# Editing a nanobody against a YugN-like family protein

The target is a YugN-like family protein from Paenibacillus: MIFENTGLDGIKSDLAYLDESAEKVGFVRWQWEYYRATYDYKIEDNNSEYFLRINTRALEGKLERPDTVLAIEAVYMGRATFPHGLEYESPIPSQVLSQANQKLNELKKLLEA

The starting nanobody, numbered sequentially along its chain, is: QVQLVESGGGLVQAGGSLRLSCAASGFTFSRSVMHWYRQAPGKEREWVAAITFGKGRAHYADSVKGRFTISRDNAKNTVYLQMNSLKPEDTAVYYCNVRKTLGSGSLKDYWGQGTQVTVSS

All structures and outcomes here are computed predictions rather than measurements, and real binding may differ.

1. The binder with leucine in place of Phe53, in CDR2, is predicted to be a weaker hit than its parent, the starting design. The phenyl ring lies against Tyr17, Glu20 and Ser21 on a target helix. Leucine keeps the first two but loses Ser21, which suggests that a smaller hydrophobic group covers this surface less well.

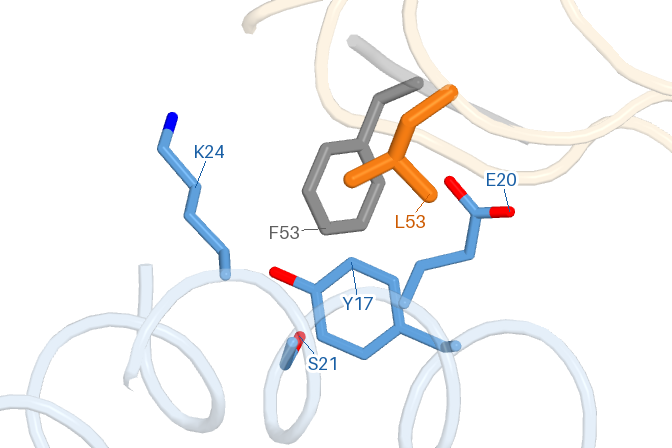
Leucine (orange) in place of binder Phe53 (gray), with target Tyr17, Glu20, Ser21 and Lys24 in blue. The close-ups each come from a single predicted structure, whose polar contacts are dashed; only those that persist from model to model count as bonds in the text.

2. Aspartate in place of Gly54, in CDR2, gives no change in predicted binding. Glycine only grazes target Glu20, whereas aspartate rests against it and forms a salt bridge with target Lys24. The backbone at binder positions 53 and 54 also hydrogen-bonds to Glu20. Putting two carboxylates together may cancel these gains, and the edit is not kept.

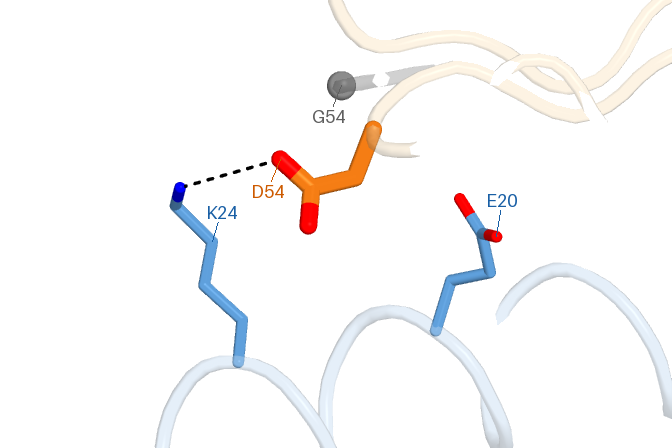
Aspartate in place of binder Gly54, with target Glu20 and Lys24.

3. With arginine in place of Phe53, the modelled complex is likely looser than the parent's. Arginine retains packing with target Tyr17 and Ser21, hydrogen-bonds to both and to the Leu110 backbone, and pairs with Glu20. However, binder Arg57 loses its own salt bridge to Glu20. The new polar contacts apparently fail to repay the loss of the ring and the cost of desolvating a charge.

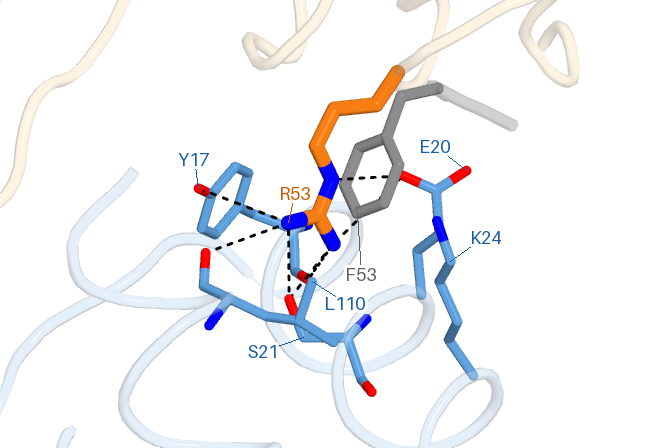
Arginine in place of binder Phe53, with target Tyr17, Glu20, Ser21 and Leu110.

4. Once histidine is introduced in place of Phe53, the nanobody becomes a far weaker binder in the prediction. Histidine contacts only target Glu20, giving up Tyr17 and Ser21. Aromaticity alone seems insufficient when the ring is smaller and more polar.

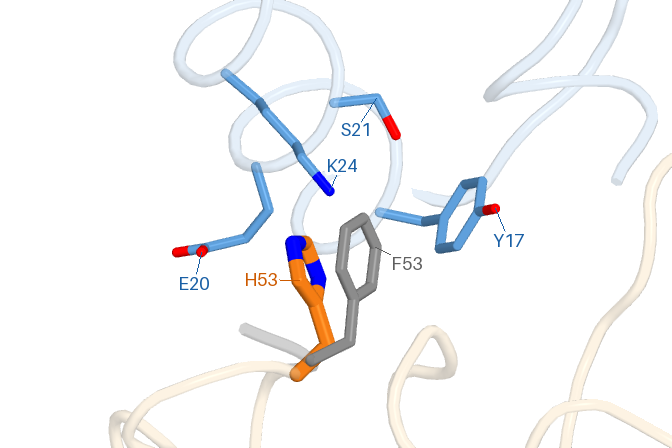
Histidine in place of binder Phe53, with target Tyr17, Glu20 and Ser21.

5. The binder with arginine in place of Leu107, in CDR3, is predicted to be a far weaker hit than the parent. Leucine sits against Lys12, Ser13 and Val69 on the target's strands. The edited binder cannot be placed reliably, so there are no new contacts to interpret. A positive charge beside Lys12 and the nonpolar Val69 is a plausible cause.

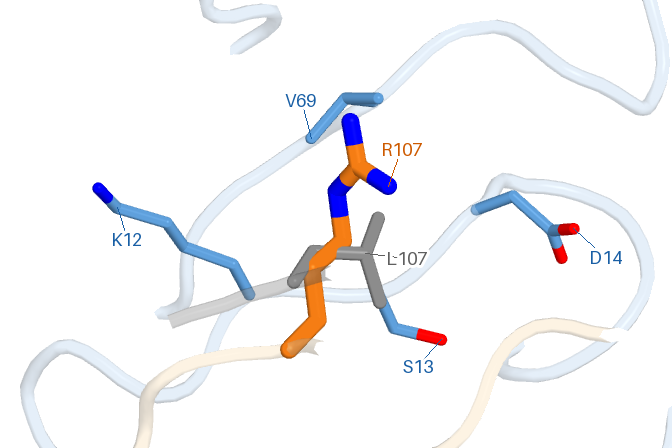
Arginine in place of binder Leu107, with target Lys12, Ser13 and Val69.

6. Asparagine in place of Phe53 gives a worse predicted binder. The short amide just brushes target Tyr17 and Glu20 and misses Ser21. Together with the earlier rounds, this suggests that the helix prefers a broad, nonpolar ring here.

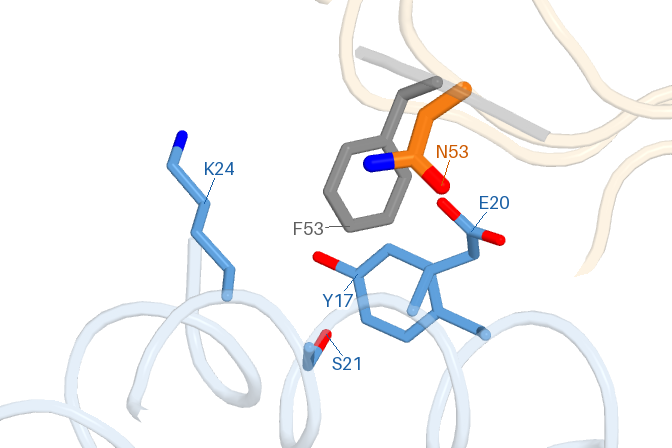
Asparagine in place of binder Phe53, with target Tyr17, Glu20 and Ser21.

7. The complex with methionine in place of Leu107 is expected to be looser than the parent's. Methionine meets the same target residues, Lys12, Ser13 and Val69, and binder Arg99 gains a hydrogen bond to the target's Asp67 backbone. These contacts do not explain the decline, though a more flexible side chain may cost more to order.

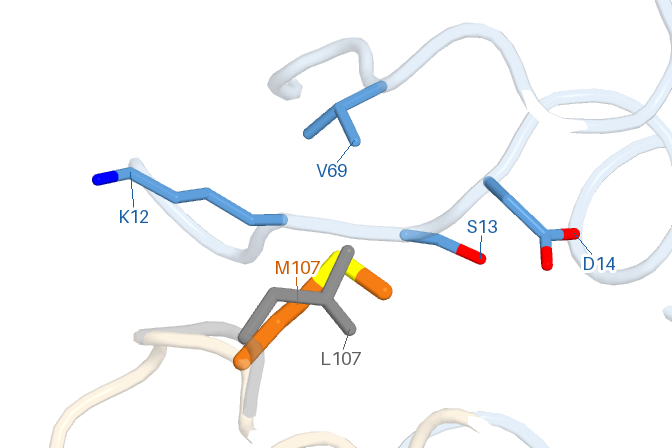
Methionine in place of binder Leu107, with target Lys12, Ser13 and Val69.

8. Once threonine stands in place of Val33, in CDR1, predicted binding weakens. Valine touches target Ala16 and Tyr17, while threonine keeps only Tyr17. Binder Thr52 picks up Ala16 and the Arg31 backbone bonds to Tyr17, but Arg99 stops packing against target Asp14. Exchanging a methyl for a hydroxyl may impair the local fit, although these mixed shifts leave the cause uncertain.

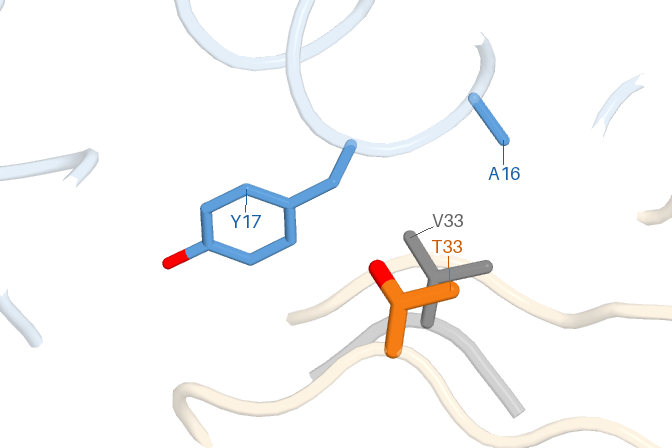
Threonine in place of binder Val33, with target Ala16 and Tyr17.

9. The binder with lysine in place of Thr101, in CDR3, is a weaker predicted hit than the parent. Threonine hydrogen-bonds to the backbone of target Lys12, whereas lysine reaches to target Glu112. The main-chain bond between binder Gly105 and Lys12 also goes, and binder Arg99 shifts its packing from target Asp14 to Val69. Losing both ties to the strand probably loosens the loop. The starting design remains the parent.

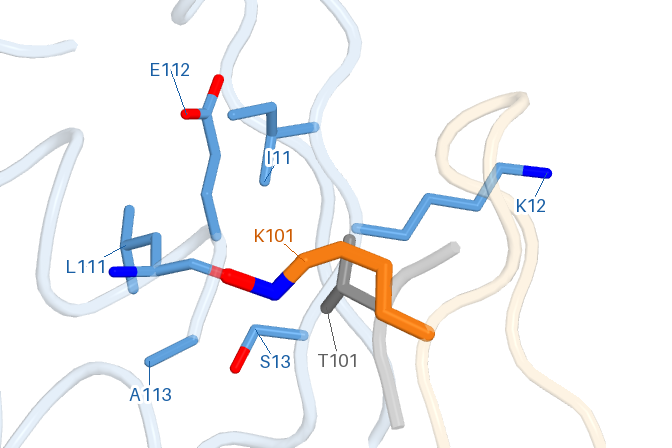
Lysine in place of binder Thr101, with target Ile11, Lys12 and Glu112.

10. Isoleucine in place of Gly54 gives a better predicted binder. Where glycine hardly reached target Glu20, isoleucine lies against both Glu20 and Lys24. The binder backbone at positions 53 to 55 now hydrogen-bonds to Glu20, although Phe53 no longer packs against it. Aspartate made some of these bonds without benefit, so the gain may come from covering the aliphatic stems of charged residues without adding a charge. This design becomes the parent.

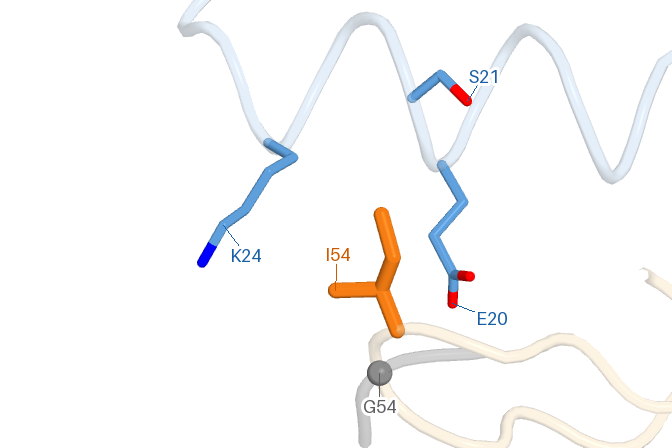
Isoleucine in place of binder Gly54, with target Glu20, Ser21 and Lys24.

11. With tyrosine in place of Gly105, in CDR3, the modelled complex is likely no different in strength from the parent's. The residue still bonds to target Lys12 through its backbone and now touches Gly10. Binder Thr52 and Ile54 gain contacts with target Ala16 and Leu110, respectively, but Thr101 loses its bond to Lys12. The changes seem to balance, and glycine stays.

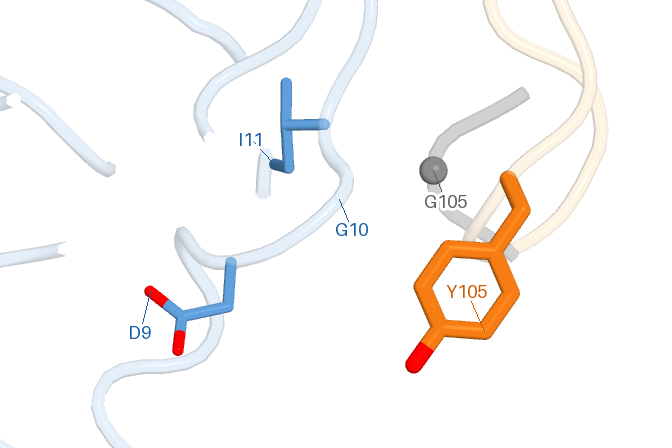
Tyrosine in place of binder Gly105, with target Asp9, Gly10 and Ile11.

12. Once tyrosine is introduced in place of Lys55, in CDR2, the nanobody is predicted to bind more tightly. Tyrosine gives up lysine's salt bridge to target Glu23, keeps the backbone bond to Glu20, and lies across Glu20, Glu23 and Lys24. Binder Ile54 reaches target Leu110, while CDR1 loses its Ala16 contact and a bond to Tyr17. Broad packing on the helix appears to be worth more than an ion pair. This design, carrying Ile54 and Tyr55, becomes the parent.

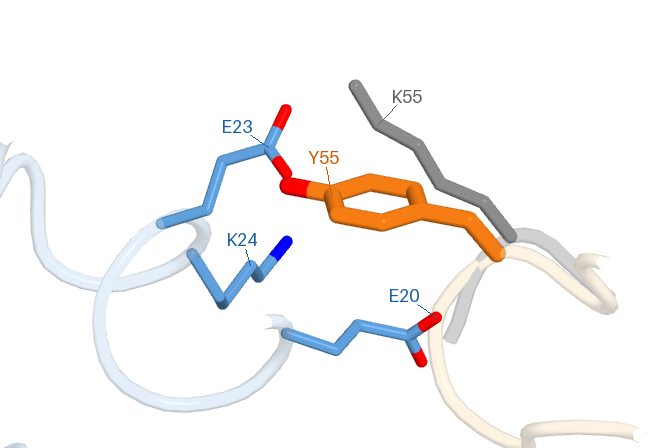
Tyrosine in place of binder Lys55, with target Glu20, Glu23 and Lys24.

13. The binder with arginine in place of Tyr55 is computed to be a weaker hit than the parent. The salt bridge to target Glu23 returns, but the ring's packing and the backbone bond to Glu20 disappear, and binder Ile54 leaves target Leu110. This again argues for surface coverage over charge pairing at position 55.

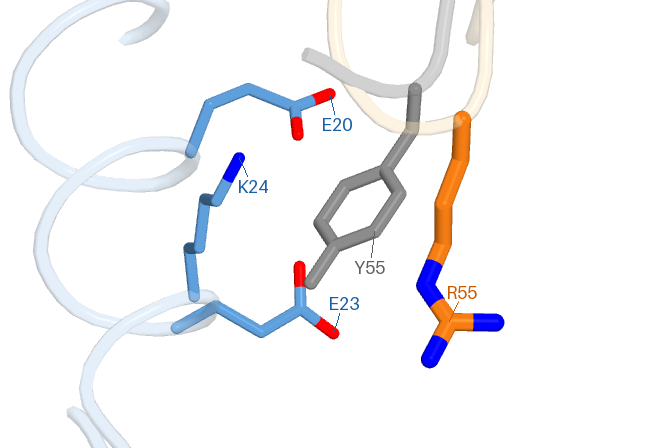
Arginine in place of binder Tyr55, with target Glu20, Glu23 and Lys24.

14. Asparagine in place of Val33 leaves predicted binding about the same. Valine rests on target Tyr17 in this parent, while asparagine only skims Asp14, Ala16 and Tyr17. Among other shifts, binder His35 and Ile54 lose hydrogen bonds, while Arg57 pairs with target Glu20 and Arg99 bonds to the Asp67 backbone. The rearrangement may compensate for the lost packing, but valine stays.

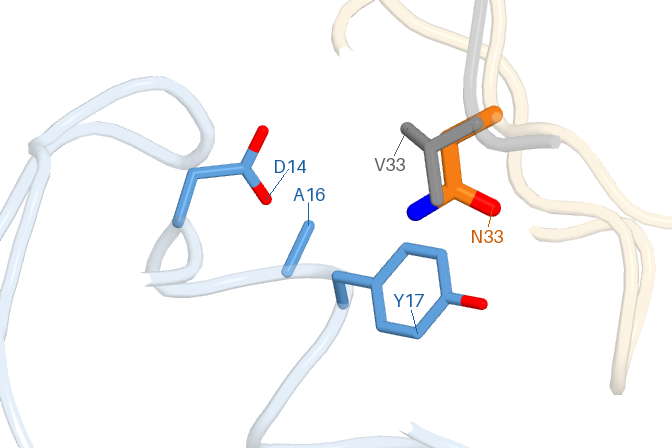
Asparagine in place of binder Val33, with target Asp14, Ala16 and Tyr17.

15. The complex with methionine in place of Val33 is expected to be looser than the parent's. Methionine reaches target Ala16 as well as Tyr17, yet binder Tyr37 loses its packing against target Asp67, and Thr101 its bond to Lys12. The longer side chain may unsettle how the rest of the nanobody sits.

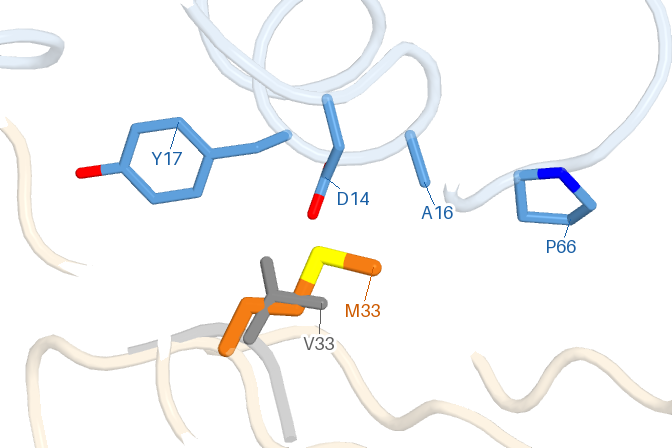
Methionine in place of binder Val33, with target Asp14, Ala16, Tyr17 and Pro66.

16. Isoleucine in place of Thr101 gives no appreciable change in predicted binding. The hydroxyl's bond to the target's Lys12 backbone gives way to packing against Ile11, Tyr17 and Leu111, and binder Arg57 gains a salt bridge to target Glu20. Unlike lysine, isoleucine leaves the bond from binder Gly105 intact. The exchange looks roughly even, and threonine stays.

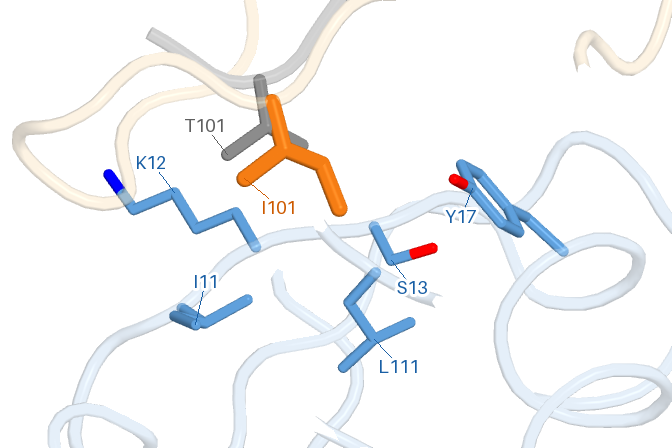
Isoleucine in place of binder Thr101, with target Ile11, Lys12, Tyr17 and Leu111.

The best design comes from round 12, with isoleucine in place of Gly54 and tyrosine in place of Lys55. Its interface is modelled with confidence, and it is predicted to bind better than the starting nanobody: QVQLVESGGGLVQAGGSLRLSCAASGFTFSRSVMHWYRQAPGKEREWVAAITFIYGRAHYADSVKGRFTISRDNAKNTVYLQMNSLKPEDTAVYYCNVRKTLGSGSLKDYWGQGTQVTVSS

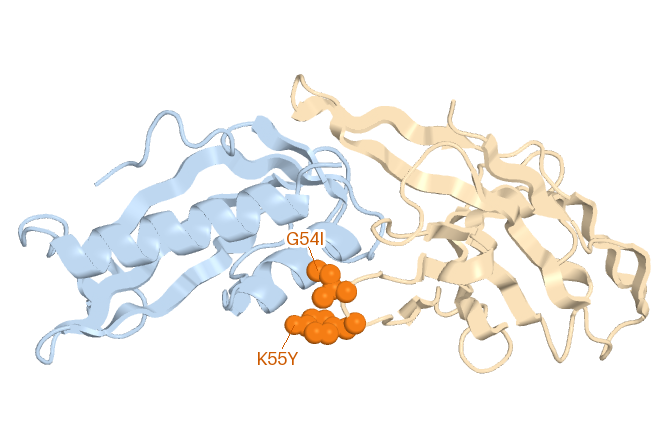
The final complex, with the target in pale blue, the binder in pale orange, and binder Ile54 and Tyr55 as orange spheres.

The predictions favor a CDR2 that covers the target helix with large, uncharged side chains: Phe53 on target Tyr17, a branched hydrophobic residue at 54 against Glu20, Lys24 and Leu110, and tyrosine at 55 across Glu20, Glu23 and Lys24, with the loop's backbone bonded to Glu20. In CDR3 they favor leucine at 107 and a backbone bond from position 105 to target Lys12. Position 105 accepts glycine or tyrosine, and 101 threonine or isoleucine. In CDR1, position 33 accepts valine or asparagine.

The rest of the modelled interface was never edited, so its preferences are untested. Binder His35 and Arg99 hold target Asp14, binder Tyr37, Trp47 and His59 meet the target loop from Arg65 to Asp67, and binder Arg57 pairs with target Glu23.

The predictions disfavor smaller or polar residues at 53, arginine or methionine at 107, lysine at 101, threonine or methionine at 33, and trading the ring at 55 for a positive charge. Although the helix is rich in charged residues, none of the charged side chains introduced to face it improves predicted binding.